# Editing a nanobody against a UPF0149 family protein

The target is a UPF0149 family protein from Methylomicrobium lacus.

Target sequence: MTYQHIDSFFRHNDGVSSAAEAHGLATGMLCVNGQTPSNAWIKQLIEGEAPIGGDQARMLARLFEETQASLESDDYDFEPFLPDEDDVPLSEQIAALSDWCQGFLFGFGALYQDGAQSEQAKEILRDIAEFTKLDPDAAGEEDEVAFMEVSEYLRTAVLLLRAEFASKGRARIH

Starting nanobody, numbered sequentially along the chain: QVQLQESGGGLVQPGGSLRLSCAASGTTIESSYLGWYRQAPGKERELVASIFASGLTNYAESVEGRFTISRDNVKNTLYLQMNSLKPEDTAMYYCRDIVGGSWGQGTQVTVSS

This is the structural model for those sequences.
Amino acid sequence: MTYQHIDSFFRHNDGVSSAAEAHGLATGMLCVNGQTPSNAWIKQLIEGEAPIGGDQARMLARLFEETQASLESDDYDFEPFLPDEDDVPLSEQIAALSDWCQGFLFGFGALYQDGAQSEQAKEILRDIAEFTKLDPDAAGEEDEVAFMEVSEYLRTAVLLLRAEFASKGRARIH
Amino acid sequence: QVQLQESGGGLVQPGGSLRLSCAASGTTIESSYLGWYRQAPGKERELVASIFASGLTNYAESVEGRFTISRDNVKNTLYLQMNSLKPEDTAMYYCRDIVGGSWGQGTQVTVSS
Repeated sequence: MTYQHIDSFFRHNDGVSSAAEAHGLATGMLCVNGQTPSNAWIKQLIEGEAPIGGDQARMLARLFEETQASLESDDYDFEPFLPDEDDVPLSEQIAALSDWCQGFLFGFGALYQDGAQSEQAKEILRDIAEFTKLDPDAAGEEDEVAFMEVSEYLRTAVLLLRAEFASKGRARIH
Repeated sequence: QVQLQESGGGLVQPGGSLRLSCAASGTTIESSYLGWYRQAPGKERELVASIFASGLTNYAESVEGRFTISRDNVKNTLYLQMNSLKPEDTAMYYCRDIVGGSWGQGTQVTVSS
């Protein structure tokens, strides 16, 4: 699935504003509960009760299932879903990173139950919160490396946060 | 608002060392994504080292193993320790609050045989 194809759905619907935000939200939910069903995520994407077409629901469910599979893969091939740097200007890449981080914090917060957070988890969440403040208009081409560093950091951050919080959810079997 | 002031530059022989400092005000560097950039004459400004709030660091390939970025959260100051300096490291060095976009004024490093 291409970023632009999925992103066009979000541009034409109320709720989250981009494919990056939607993917961040899914990732945040899955970091807390690895068994989150795709329909719980879809309900977070669309405010109100607006219906979505069957083809659109399948597209969204497939994105969620691929995200879940990448997080569980032995090779850990998860990546934030972002526009290709060759397809969009740097400012749009930076806006997508900010959107992704906003979605992540919202999805994490939607499922996170009060509990102990390690110092490492607190620091990671602080970084992600800082990235929501990225200003596309303040950046220049000299910052391309810095924004690639943010994207790579998010891969590691997700791995570590999921390891801390998702395993706790499984341990709650009664 | 955010103000960044670099110091510690100077003239040094190849193989020497310098420590750059960046004093920050108007922001808390503990929670910030910060970096050191450099600009050699006639070249574009480039990122040489960065540090996340988590303490994770990154380095340009050309300086890895020779430069170390660090911070002192009590003094609200970012550092760049530069060892094994080469003539190619000659540049104006800037610290930056990468998320907010603020730049310091720069400090000159000159490595001359």

All structures and binding outcomes here are computed predictions, not measurements.

1. The first variant changes the binder's Ser54 to Asn. In CDR2, the serine rests against target Glu123 and Tyr153 and hydrogen-bonds to Asp127 and Tyr153. The predicted effect on binding is strongly negative. The nanobody adopts a different pose, with Asn54 bonding to the backbone of target Thr132. The larger side chain may not fit the original site. The starting design remains the running best.

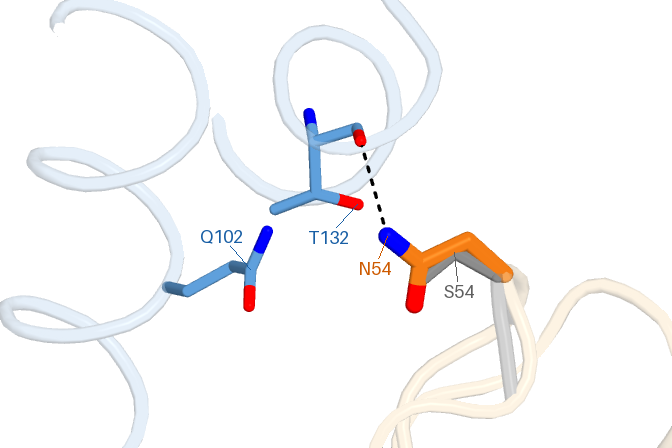
Ser54 to Asn, overlaid, with target Gln102 and Thr132: the old side chain is gray, the new one orange and the target residues blue. Only one of the repeated predictions is pictured each time, with dashes for its possible hydrogen bonds; the discussion ignores those that don't recur across predictions.

2. This variant combines Glu30 to Gln in CDR1 with Leu56 to Val in CDR2. The glutamate grazes target Arg126, and the leucine lies against target Tyr153. The pair is flagged for a large drop in predicted affinity. The pose shifts, leaving Gln30 without a steady partner and Val56 against target Gln102. Neither edit can be blamed alone, and both are dropped.

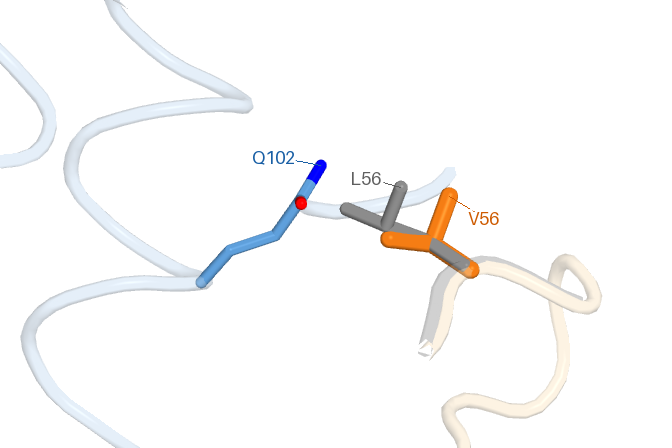
Leu56 to Val, overlaid, with target Gln102.

3. Gly100 to Arg adds a long, positive side chain in CDR3, where the glycine only brushes target Ala138. Owing to this edit, the complex is predicted to strengthen. Arg100 forms a salt bridge with target Glu130, which probably outweighs repulsion from the nearby target Lys133. Elsewhere, binder Arg45 settles against target Glu142, and binder Val99 gains a backbone-to-backbone hydrogen bond with target Asp135. This variant becomes the running best.

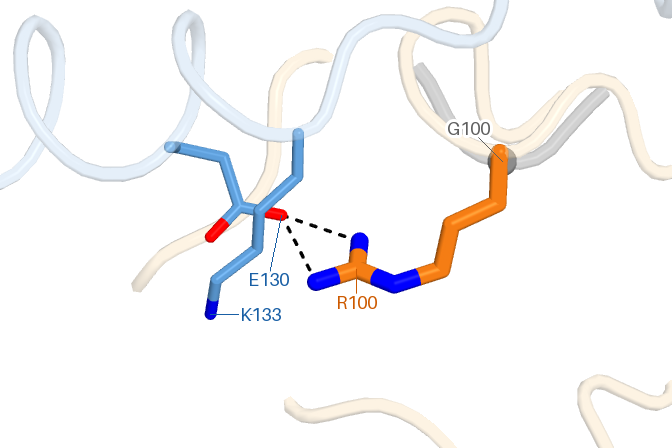
Gly100 to Arg, with target Glu130 and Lys133.

4. Arg100 to Leu replaces the binder's partner for target Glu130 with a hydrophobic residue. Once this edit is made, the modelled interaction is severely undermined. Leu100 merely skims target Asp135 and Ala138. Binder Arg45 also loses its salt bridge to target Glu142, and binder Ser54 its packing against target Tyr153. This suggests that arginine helps through its charge more than its bulk. Arg100 stays.

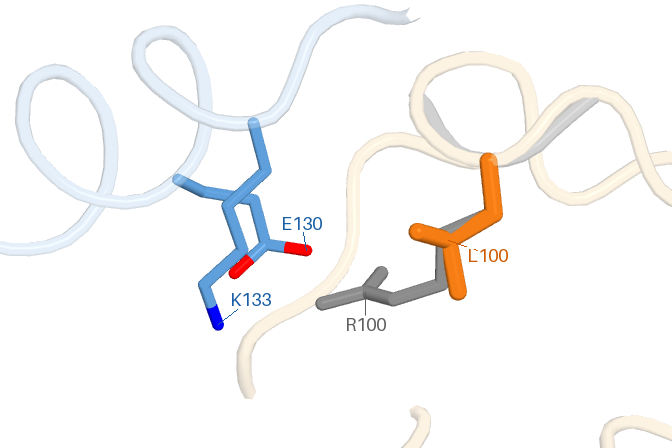
Arg100 to Leu, with target Glu130 and Lys133.

5. Leu56 to Ser shortens the CDR2 side chain that leans on target Tyr153. What happens to predicted binding is that it stays put. Ser56 hardly reaches the tyrosine, so the leucine's packing seems to contribute little. With no gain from the edit, the running best keeps Leu56.

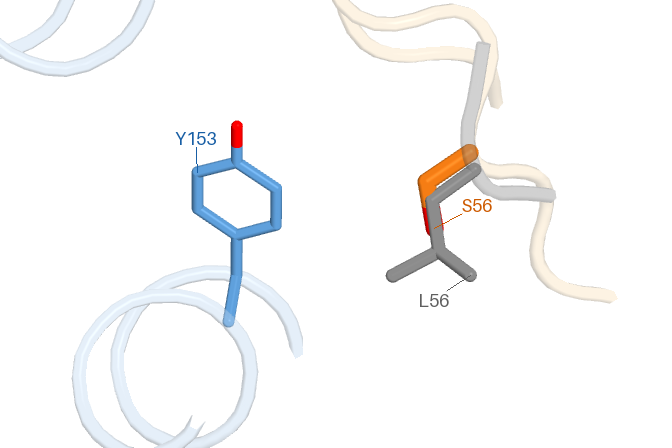
Leu56 to Ser, with target Tyr153.

6. Tyr33 to Arg alters a CDR1 residue that sits against target Phe131, Ala146 and Val150 and hydrogen-bonds to Glu149 and the Ala146 backbone. Predicted binding by this variant trails far behind that of the running best. Arg33 still touches Phe131 and forms a salt bridge with Glu149, but the Ala146 and Val150 contacts disappear. Binder Arg45, Phe52 and Ser54 also lose interactions, while binder Ile98 reaches target Phe147. A charge pair apparently cannot replace a ring fitted to a hydrophobic patch, and Tyr33 is kept.

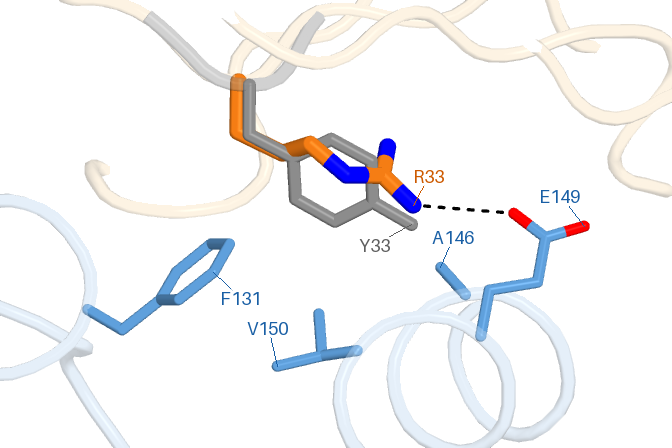
Tyr33 to Arg, with target Phe131, Ala146, Glu149 and Val150.

7. Ser31 to Ile puts a branched hydrophobic residue where CDR1 meets target Arg126. The computed effect on binding is neutral. Ile31 makes only glancing contact with target Arg126 and Glu130, and binder Arg45 stops packing against target Glu142. These charged neighbours probably offer isoleucine little to bury against. The edit is not carried forward.

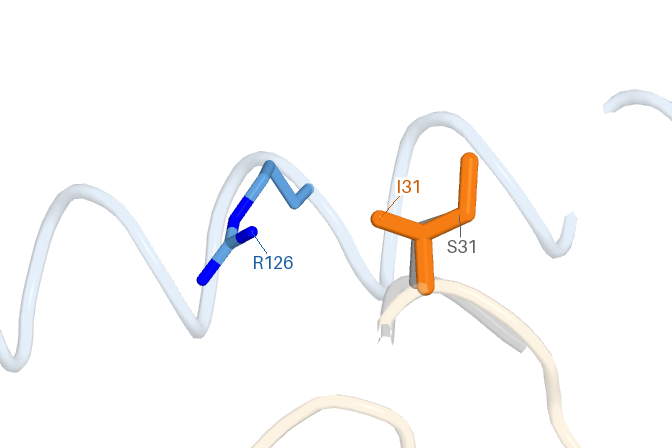
Ser31 to Ile, with target Arg126.

8. Phe52 to Gly removes a CDR2 ring that contacts target Asp127, Phe131, Glu149, Val150 and Tyr153. Predicted affinity registers a steep fall. The variant cannot be placed reliably on the target, so its contacts are unknown. The ring likely anchors the interface by covering hydrophobic surface, which glycine cannot do. Phe52 stays.

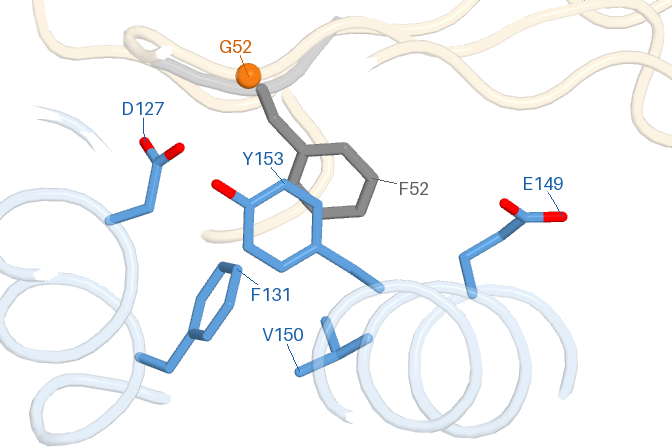
Phe52 to Gly, with target Asp127, Phe131, Glu149, Val150 and Tyr153.

9. Ile29 to Val and Ser31 to Asp come together in CDR1. The isoleucine has no lasting contact with the target, while the serine touches target Arg126. With these edits, the complex is predicted to hold about as well as before. Val29 also lacks a partner, and Asp31 adds a salt bridge to Arg126, while binder Arg45 loses its packing against target Glu142. The new bridge may only repay the cost of stripping water from its charges. Neither edit is kept.

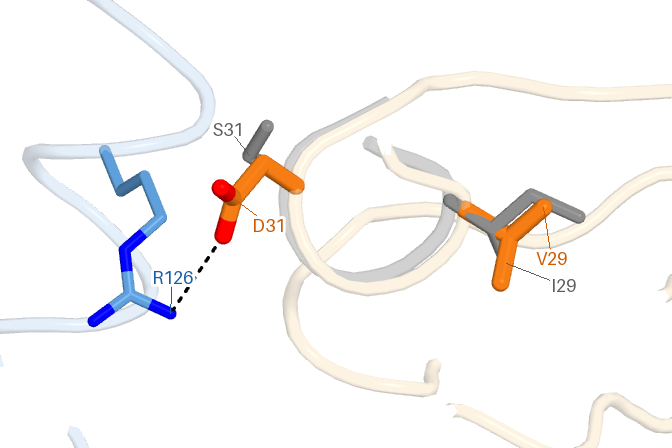
Ser31 to Asp and Ile29 to Val, with target Arg126.

10. This variant pairs Ser54 to Ala with Val99 to Ile. The serine contacts target Glu123, Asp127 and Tyr153, while the CDR3 valine lies against target Glu130, Lys133 and Leu134 and shares a backbone bond with Asp135. Once both edits are made, the modelled interaction is about as strong as in the running best. Ala54 touches target Glu123 and Ile124 and keeps the backbone bond to Asp127. Ile99 adds target Phe131 but loses the Asp135 bond. Unless the edits offset each other, small size seems to matter more than a hydroxyl at binder position 54. The running best is unchanged.

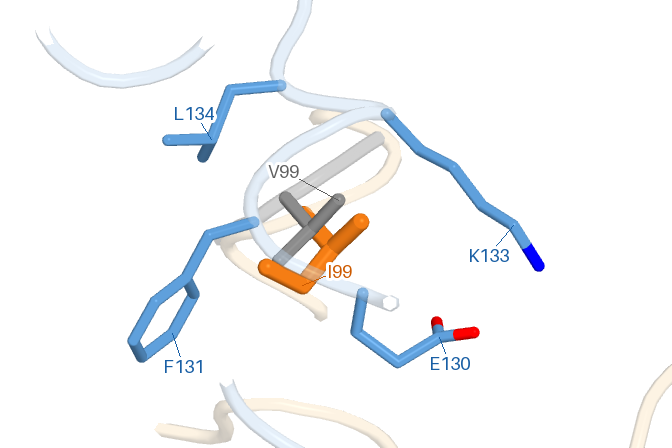
Val99 to Ile, with target Glu130, Phe131, Lys133 and Leu134.

11. Phe52 to Lys swaps a flexible, charged chain for the binder ring that covers target Phe131, Val150 and Tyr153. What happens to predicted binding is that it goes down. Lys52 still reaches Phe131 and Tyr153 and forms a salt bridge with target Glu149, but it misses Val150 and Asp127. Binder Tyr33 loses its packing against target Ala146, and binder Arg45 lets go of target Glu142. Lysine's carbon chain probably replaces only part of the ring's surface. Phe52 is retained.

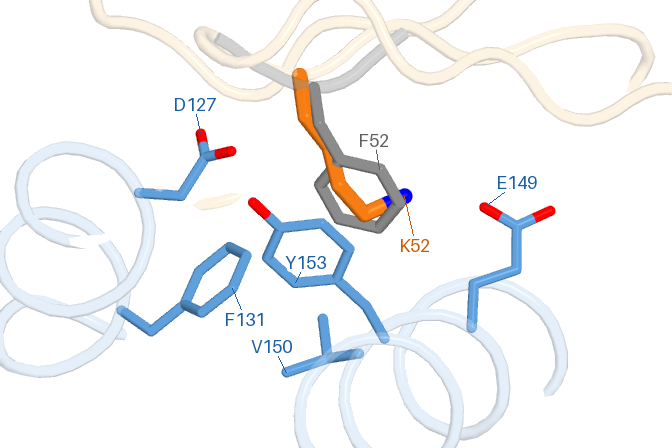
Phe52 to Lys, with target Asp127, Phe131, Glu149, Val150 and Tyr153.

12. Glu30 to Asp shortens a CDR1 side chain that only just reaches target Arg126. Predicted binding by this variant resembles that of the running best. Asp30 keeps the same charge and the same faint contact, which likely explains the tie. Glu30 stays.

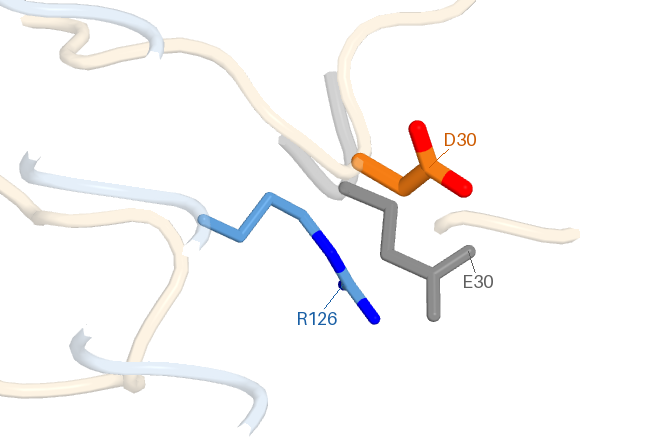
Glu30 to Asp, with target Arg126.

13. Ser31 to Arg is combined with Val99 to Ile. The serine meets target Arg126, and the valine meets target Glu130, Lys133, Leu134 and Asp135. The predicted effect of the pair on binding is neutral. Arg31 lies along Arg126 and Glu130, and Ile99 again trades the Asp135 backbone bond for contact with target Phe131. Binder Ser54 loses its hold on target Tyr153, and binder Arg45 its packing against target Glu142. Gains and losses may cancel, and neither edit is carried forward.

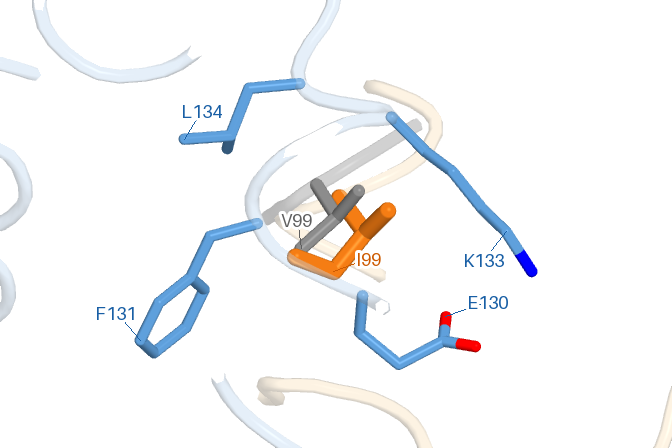
Val99 to Ile, with target Glu130, Phe131, Lys133 and Leu134.

14. Ala53 to Gly in CDR2 accompanies Val99 to Thr in CDR3. The alanine's backbone bonds to target Asp127, and the valine sits against target Glu130, Lys133 and Leu134 while bonding to Asp135. The pair is flagged for a rise in predicted affinity. Both new residues keep those contacts, and Thr99 adds a hydrogen bond to Glu130, as does the backbone of binder Tyr33. Binder Arg45 and Ser54 lose some packing. Threonine offers valine's shape with a hydroxyl, which plausibly suits this charged site, but glycine's flexibility may also contribute. Both edits join Arg100 in the running best.

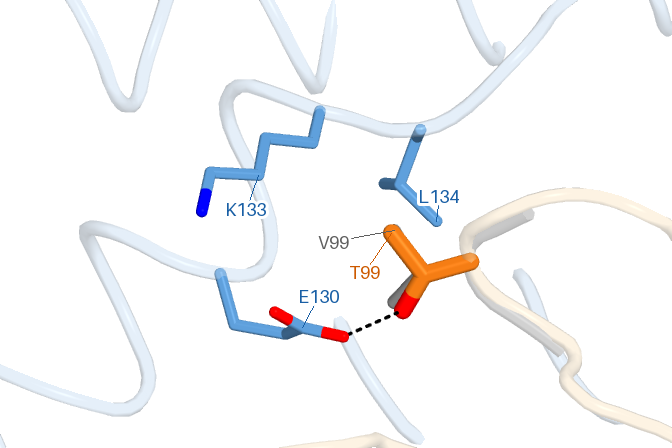
Val99 to Thr, with target Glu130, Lys133 and Leu134.

15. Tyr33 to Glu replaces the binder residue that contacts target Glu130, Phe131, Ala146, Glu149 and Val150. Owing to this edit, the complex is predicted to weaken greatly. No trustworthy pose emerges, so new contacts cannot be assigned. Losing the ring and bringing a negative charge near Glu149 are both plausible causes. The edit is dropped.

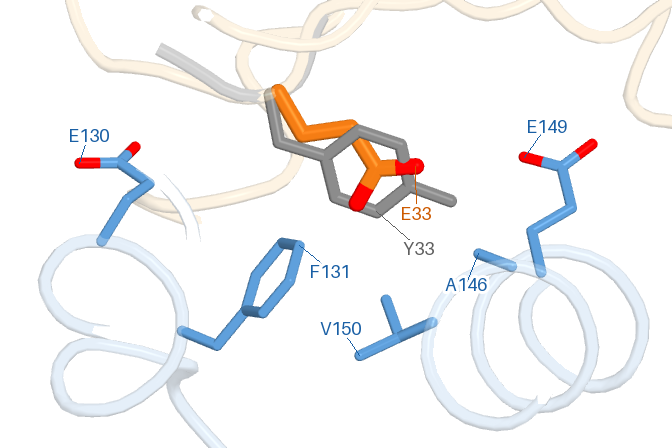
Tyr33 to Glu, laid onto the earlier pose, with target Glu130, Phe131, Ala146, Glu149 and Val150.

The best design overall is variant 14, carrying Ala53 to Gly, Val99 to Thr and Gly100 to Arg. It is predicted to bind far better than the start, and its interface is modelled with confidence.

Final sequence: QVQLQESGGGLVQPGGSLRLSCAASGTTIESSYLGWYRQAPGKERELVASIFGSGLTNYAESVEGRFTISRDNVKNTLYLQMNSLKPEDTAMYYCRDITRGSWGQGTQVTVSS

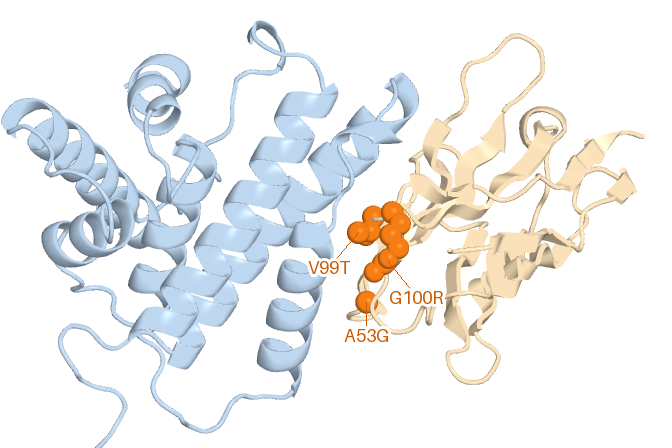
The final complex, with the target pale blue, the binder pale orange and the side chains that differ from the start as orange spheres.

Against this target, the predictions favor aromatic residues at binder positions 33 and 52, covering the patch formed by target Phe131, Ala146, Val150 and Tyr153. They also favor polar partners for target Glu130: Arg100, and Thr99, which is tested only alongside Gly53. Small residues at binder positions 53 and 54 appear to suit the backbone bonds to target Asp127. Binder Tyr37, Arg45 and Arg96 engage target Glu142 and Asp143, though no variant tests their importance.

The predictions argue against removing either ring, even in exchange for a salt bridge, and against Leu100, Asn54 or the pairing of Gln30 with Val56 in the binder. Binder position 31 accepts hydrophobic, acidic and basic side chains, but none of those variants brings a predicted gain.